An arginine on a helix of phosphoribosylaminoimidazole-succinocarboxamide synthase, from Listeria monocytogenes serotype 4a, marked the site targeted by this 66-residue minibinder, offering both a long stem to pack against and a charged tip for hydrogen bonds. All structures and binding effects described here were computed, and none was measured in an experiment.

Target sequence: MTNELVYEGKAKRLFKTEEAGVLRVAYKDDATALNGVRKESFAGKGELNNQITSLIFSHLAEAGIESHFIRAISETEQLVKEVSIIPLEVVVRNVMAGSLAKRLGKEEGEPIPNAIVEFYFKEDALDDPFINDDHVLYLEIATTNEMDEIRQAARSINKVLQELFTQMNITLIDFKLEFGRDAAGNILLADEISPDTCRLWDKETNQKLDKDVFRRNIGNLTDVYTEVLNRLKQVQN

Starting binder: HLSPALRRFLSEFSPEEQPAAIILVRALMRRIRERYRRAGESASEAEIERQAIALAQEILNRVGDD

Modelled complex:
Amino acid sequence: MTNELVYEGKAKRLFKTEEAGVLRVAYKDDATALNGVRKESFAGKGELNNQITSLIFSHLAEAGIESHFIRAISETEQLVKEVSIIPLEVVVRNVMAGSLAKRLGKEEGEPIPNAIVEFYFKEDALDDPFINDDHVLYLEIATTNEMDEIRQAARSINKVLQELFTQMNITLIDFKLEFGRDAAGNILLADEISPDTCRLWDKETNQKLDKDVFRRNIGNLTDVYTEVLNRLKQVQN
Amino acid sequence: HLSPALRRFLSEFSPEEQPAAIILVRALMRRIRERYRRAGESASEAEIERQAIALAQEILNRVGDD
């Protein structure tokens, strides 16, 4: 096992391994908000993120949707295929909430019958602005065919995840995906899918079961992440 | 003195969290001010603040990142 750090983000570190094309992801206990201005450490958060993401990526694989995920190797670590991240955040929206609700002047909680897929430019210096297809082409982030492929993947992922979360008595409000290119140029789902990257509301109470409890200081982060993990384990047994 | 817009934005935070929100808004104001300078343009401090608050609200309401 090598300790060569390749990348450190707000929620995880990526390290090289002895196997070419395989990275080790080590999840951190840190939660950040407000572009990192708020940062707190929560014992067990890294374990929760690693376990939830591993189970979700495995579920997607069983449904025929491939990701960079290879396997979990410890409580806080997993192996993933190395990809070159496409600097595009892909947001899928099933229920009106967050920045979309504000931008369109709509009330939170309104269903979106035909899910909306949005692109954001992954560039910290610009605070990840919303961009359209022509912006993506101008910036040379992806081709038209690649954008079509990414949208189709995002919609397929959404269908599987909505079904999964519905079984957990959770409404999947919206979520963020990232994709990368492998060595052959194939597009592959990357990053993570967890309460850090999704808005999840209890279907009966609308209790927030995601990172918004930390962003808005309205609940205990590890309690709600533990609830999500418990429900996920229950429906998969 | 806090502008009415900044007071409205800060009301979404507990008193304990308001300093972090102010830090974010001020950091965004510096970035926006630099953008105007690079473009050879100027804007009032009030306009820069309004834009910074709008961007801070977007960041707060965004899924997935941080």

That arginine, target Arg216, met the end of the binder's third helix. The starting binder served as the first lead, and each round was built on and compared with the current lead.

## Round 1: Glu41Arg

Binder Glu41 sat in a loop with no steady target contact. With arginine there, predicted affinity was far lower, and the substitution was dropped. The binder could no longer be placed reliably, so contacts could not explain the loss. The charge reversal may have disturbed its own fold.

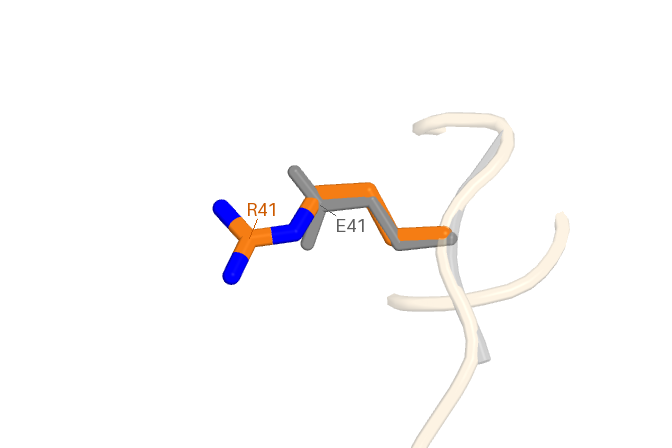
Glu41Arg is shown with the old binder laid onto the new pose, the old side chain gray and the new one orange; target residues, blue in close-ups, are too distant to appear. Dashes in these pictures mark polar contacts in a single prediction; only those that persist from model to model count as bonds in the text.

## Round 2: Ser14Pro and Leu60Ala

Binder Ser14, in a loop, grazed target Asn217, while Leu60 in helix 3 rested against target Arg216. Computed binding went up, and this variant became the current lead. Pro14 brushed target Arg216 and Asn217, and Ala60 made only light contacts. Elsewhere, binder Glu12, Glu16 and Ala20 engaged target Lys102, Asn217 and Arg38, respectively. A stiffer loop or a smaller side chain may have let the binder settle differently, but neither substitution was tested alone.

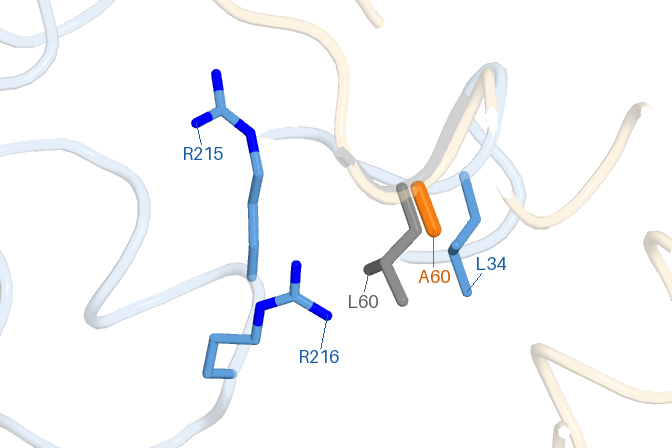
Leu60Ala is shown with target Leu34, Arg215 and Arg216.

## Round 3: Ala27Arg

Ala27, in binder helix 2, had no lasting contact with the target. The modelled interaction got stronger with arginine, which was carried forward. Arg27 hydrogen-bonded to the backbone of target Asn35, so the gain probably came from reaching a surface too distant for alanine.

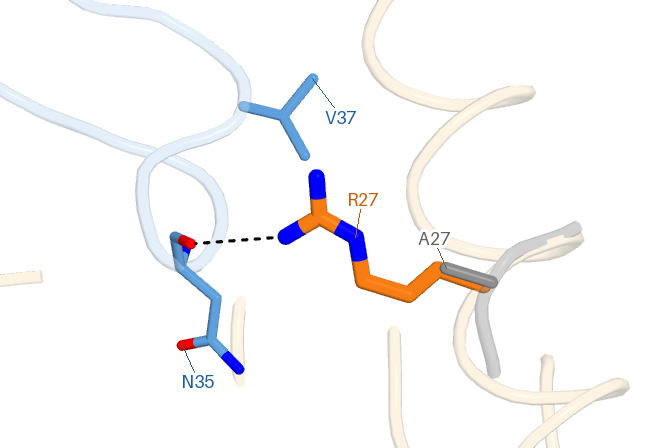
Ala27Arg appears beside target Asn35 and Val37.

## Round 4: Leu28Val

Binder Leu28, in helix 2, only skimmed target Asp127. Predicted affinity stayed about the same, and leucine was retained. Valine was equally peripheral. Binder Arg27 traded its hydrogen bond for packing against target Val37, suggesting that this particular bond was dispensable.

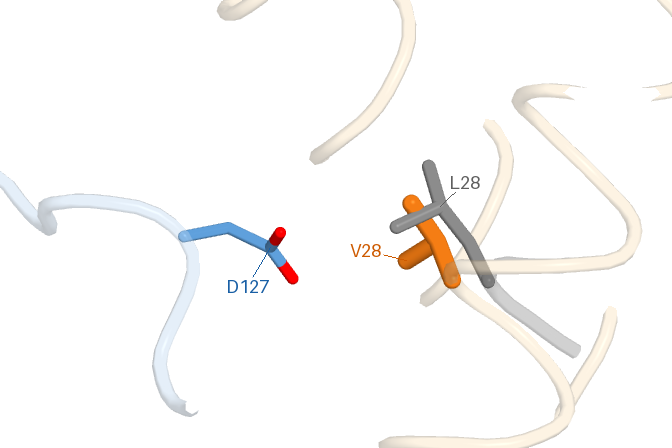
Leu28Val is shown with target Asp127.

## Round 5: Glu17Ile

Glu17, in binder helix 2, lay against target Arg38 and Asn217 and formed a salt bridge with the arginine. Computed binding went up, and isoleucine joined the current lead. Ile17 packed against both residues without the bridge, and binder Glu12 gained a backbone hydrogen bond to target Arg216. Nonpolar packing may have been worth more here than a charge pair, which must compete with water.

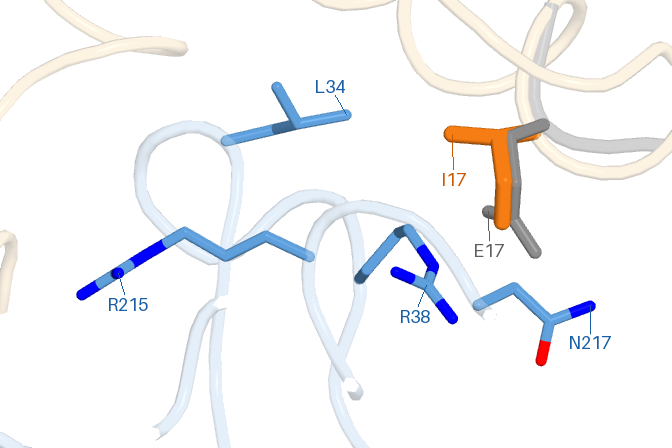
Glu17Ile appears among target Leu34, Arg38, Arg215 and Asn217.

## Round 6: Asp66Asn

The binder's C-terminal Asp66 lightly touched target Lys10 and Thr32. The modelled interaction was essentially unchanged, so the lead stood. Asn66 made a backbone hydrogen bond to Thr32, perhaps worth little at a mobile chain end.

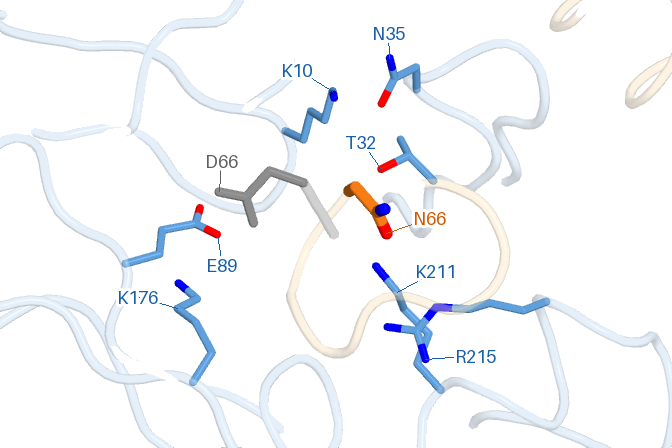
Asp66Asn is shown with target residues including Lys10, Thr32 and Arg215.

## Round 7: Phe13Leu

Binder loop residue Phe13 packed against target Leu34 and Arg216. Computed binding held roughly level, and the substitution was not kept. The smaller leucine only grazed Arg216, but new contacts, including binder Leu24 against target Val37, may have compensated.

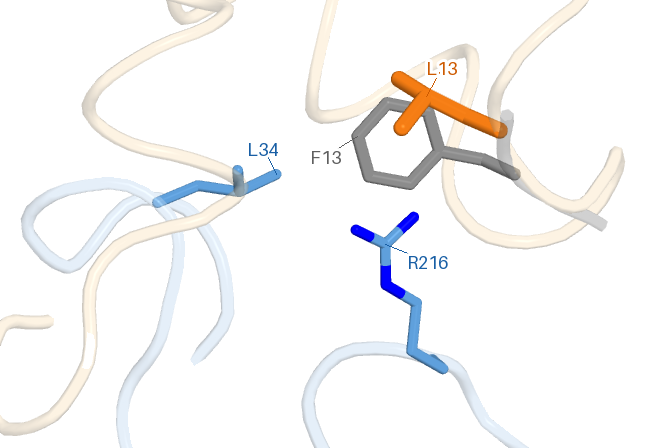
Phe13Leu appears beside target Leu34 and Arg216.

## Round 8: Leu55Tyr and Asn61Tyr

In binder helix 3, Leu55 brushed target Asp127. Asn61 packed against target Gly98, Ser99 and Lys102, with backbone hydrogen bonds to Ser99 and Arg199 and another hydrogen bond to Arg216. Predicted affinity was about the same, and neither tyrosine was kept. Tyr55 just reached target Leu126, while Tyr61 swapped the Arg216 bond for packing. Its backbone bonds survived, which may explain the tolerance.

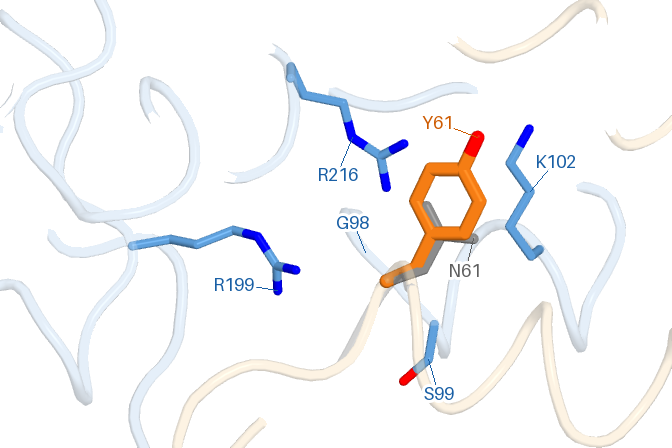
Asn61Tyr is shown with target Gly98, Ser99, Lys102, Arg199 and Arg216.

## Round 9: Glu16His

Glu16, in binder helix 2, hydrogen-bonded to target Asn217. The modelled interaction got weaker, and glutamate stayed. His16 kept the bond and added packing, but binder Ile17 lost its packing against Asn217, and binder Glu12 and Phe13 lost contacts with target Arg216. The ring may have displaced its neighbours, or the negative charge may have suited this arginine-rich region.

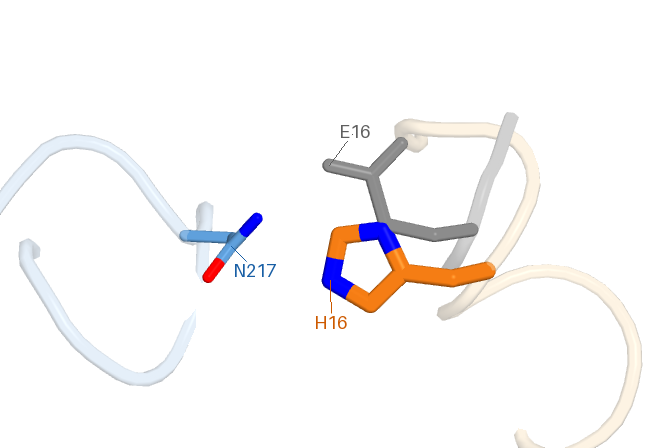
Glu16His appears beside target Asn217.

## Round 10: Ile17Glu and Asn61Glu

Binder Ile17 rested on target Arg38 and Asn217, while Asn61 bonded to target Ser99, Arg199 and Arg216. Computed binding went down, and both substitutions were discarded. The loss came despite salt bridges from Glu17 to Arg38 and from Glu61 to target Lys102 and Arg216. Undoing round 5 plausibly contributed, but the effect of Glu61 was not isolated.

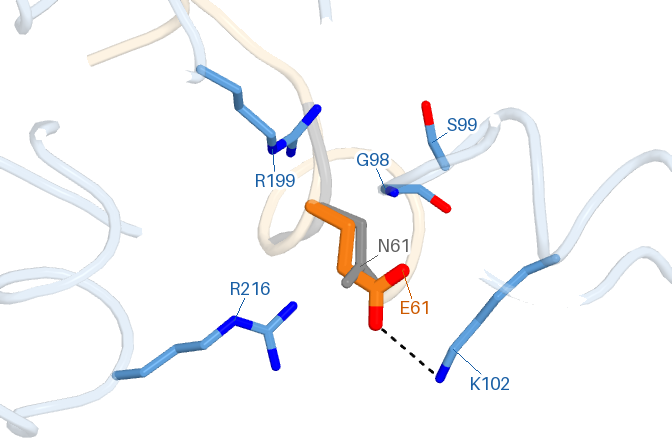
Asn61Glu is shown with target Gly98, Ser99, Lys102, Arg199 and Arg216.

## Round 11: Glu12Gln and Arg31Lys

Glu12, in binder helix 1, paired with target Lys102 and bonded to Arg216. Arg31, in helix 2, paired with target Asp127 and bonded to the backbones of Asp124 and Ala125. Predicted affinity hardly moved, leaving the lead in place. Gln12 lost its salt bridge, whereas Lys31 kept the Asp127 bridge and Asp124 bond, suggesting that either positive side chain could serve this acidic patch.

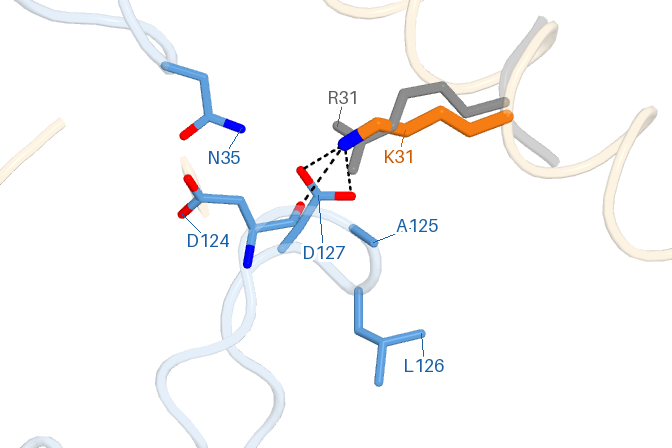
Arg31Lys appears with target Asn35, Asp124, Ala125, Leu126 and Asp127.

## Round 12: Ala20Lys

Ala20, in binder helix 2, sat against target Arg38. The modelled interaction was about as strong with lysine, which was not adopted. Lys20 also reached target Val37, though a positive charge near Arg38 may have offset the extra packing.

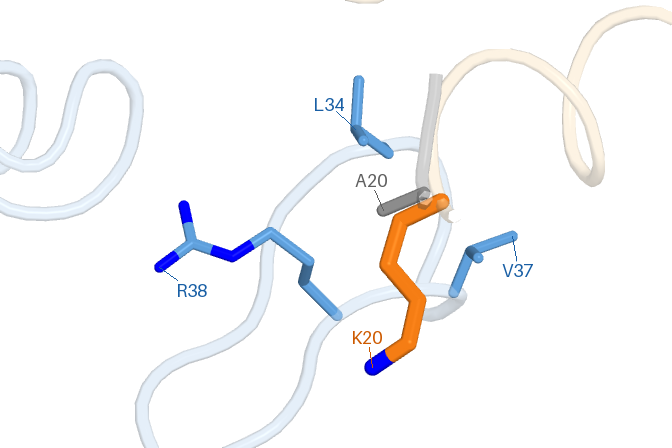
Ala20Lys is shown with target Leu34, Val37 and Arg38.

## Round 13: Glu12Asp

Binder Glu12 held a salt bridge to target Lys102 and a backbone hydrogen bond to Arg216. Shortening it left computed binding about level, and glutamate remained. Asp12 preserved both interactions, so the extra length seemed unnecessary.

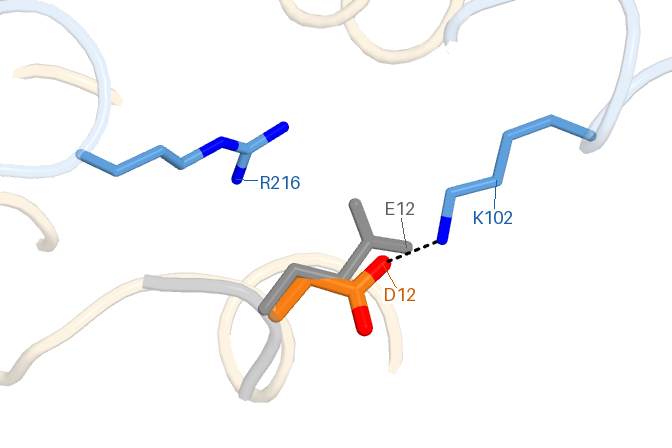
Glu12Asp appears beside target Lys102 and Arg216.

## Round 14: Ile23Asp and Asn61Tyr

Ile23, in binder helix 2, packed against target Val37, and binder Asn61 bonded to target Ser99, Arg199 and Arg216. Predicted affinity was slightly lower, and the pair was dropped. Asp23 still touched Val37, and Tyr61 again kept the backbone bonds. Given round 8, a charge against nonpolar valine was the likelier cause, although neither substitution was tested alone.

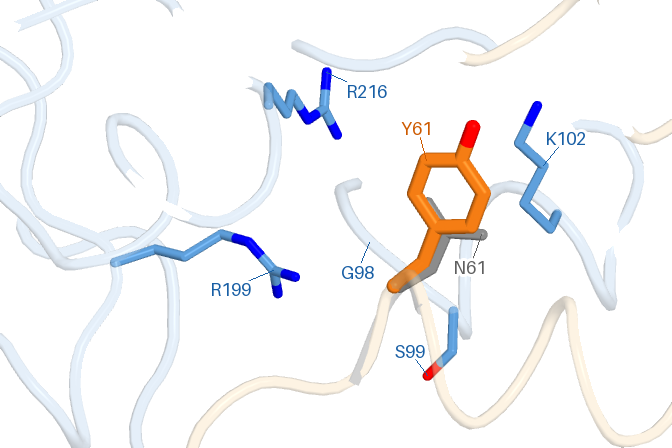
Asn61Tyr appears among target Gly98, Ser99, Lys102, Arg199 and Arg216.

## Round 15: Ile59His

Ile59, in binder helix 3, lay against target Leu34, Asn35 and Asp127. The modelled interaction changed little, and isoleucine stayed. His59 hydrogen-bonded to Asp127 but left Leu34, and binder Glu58 lost its links to target Ser99 and Arg103. Gains and losses may have cancelled.

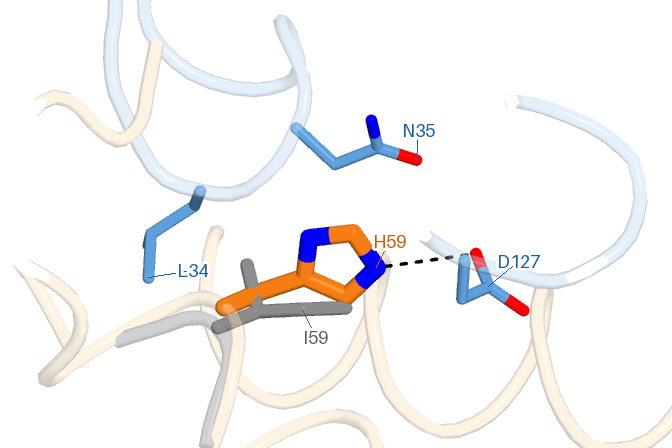
Ile59His is shown with target Leu34, Asn35 and Asp127.

## Round 16: Asp66Glu

Binder Asp66 made only glancing contact with target Lys10 and Thr32. With glutamate, computed binding was much the same, and the lead stood. Glu66 made backbone hydrogen bonds to both, packed against target Ala33 and bonded to the Leu34 backbone. As with asparagine, added contacts at the terminus apparently mattered little.

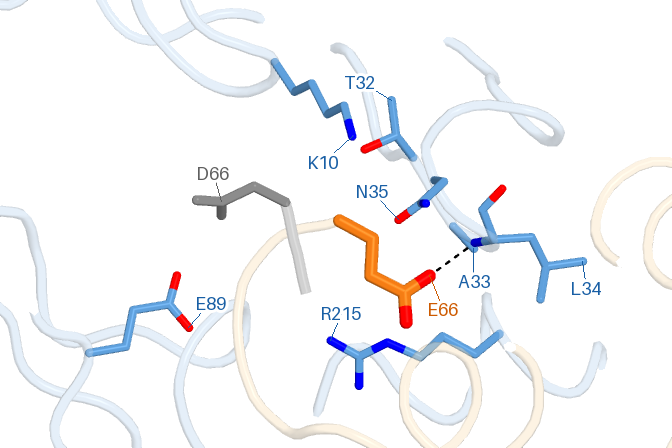
Asp66Glu appears with target residues including Lys10, Thr32, Ala33 and Leu34.

## What the predictions favored

The best design carried Ser14Pro, Glu17Ile, Ala27Arg and Leu60Ala. Its predicted affinity was far higher than the starting binder's, and its interface was modelled with moderate confidence.

Final binder: HLSPALRRFLSEFPPEIQPAAIILVRRLMRRIRERYRRAGESASEAEIERQAIALAQEIANRVGDD

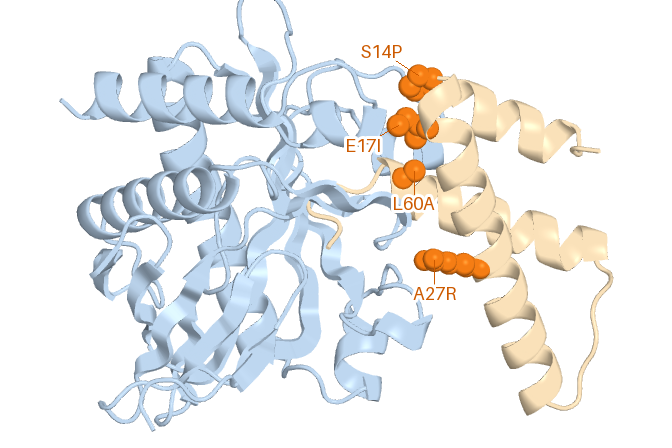
The final complex is shown with the target pale blue, the binder pale orange and the side chains that differ from the start as orange spheres.

Along binder helix 2, the predictions favored glutamate at position 16 for target Asn217, nonpolar isoleucine at 17 against Arg38 and Asn217, and a long arginine at 27 reaching the Asn35 and Val37 surface. Binder Ile23 and Leu24 covered target Val37 and Leu34, while positive residues at 31 and 35 paired with target Asp127. Proline at 14 and alanine at 60 were favored as a pair.

Near the binder's C-terminus, position 61 held target Ser99 and Arg199 through backbone bonds with every side chain tried. Binder Val63, never varied, supplied nonpolar packing against target Val91, Phe175 and Cys198. The predictions disfavored arginine at binder position 41, histidine at 16, glutamate at 17 and, less certainly, aspartate at 23. Extra salt bridges or terminal hydrogen bonds did not by themselves ensure higher predicted affinity.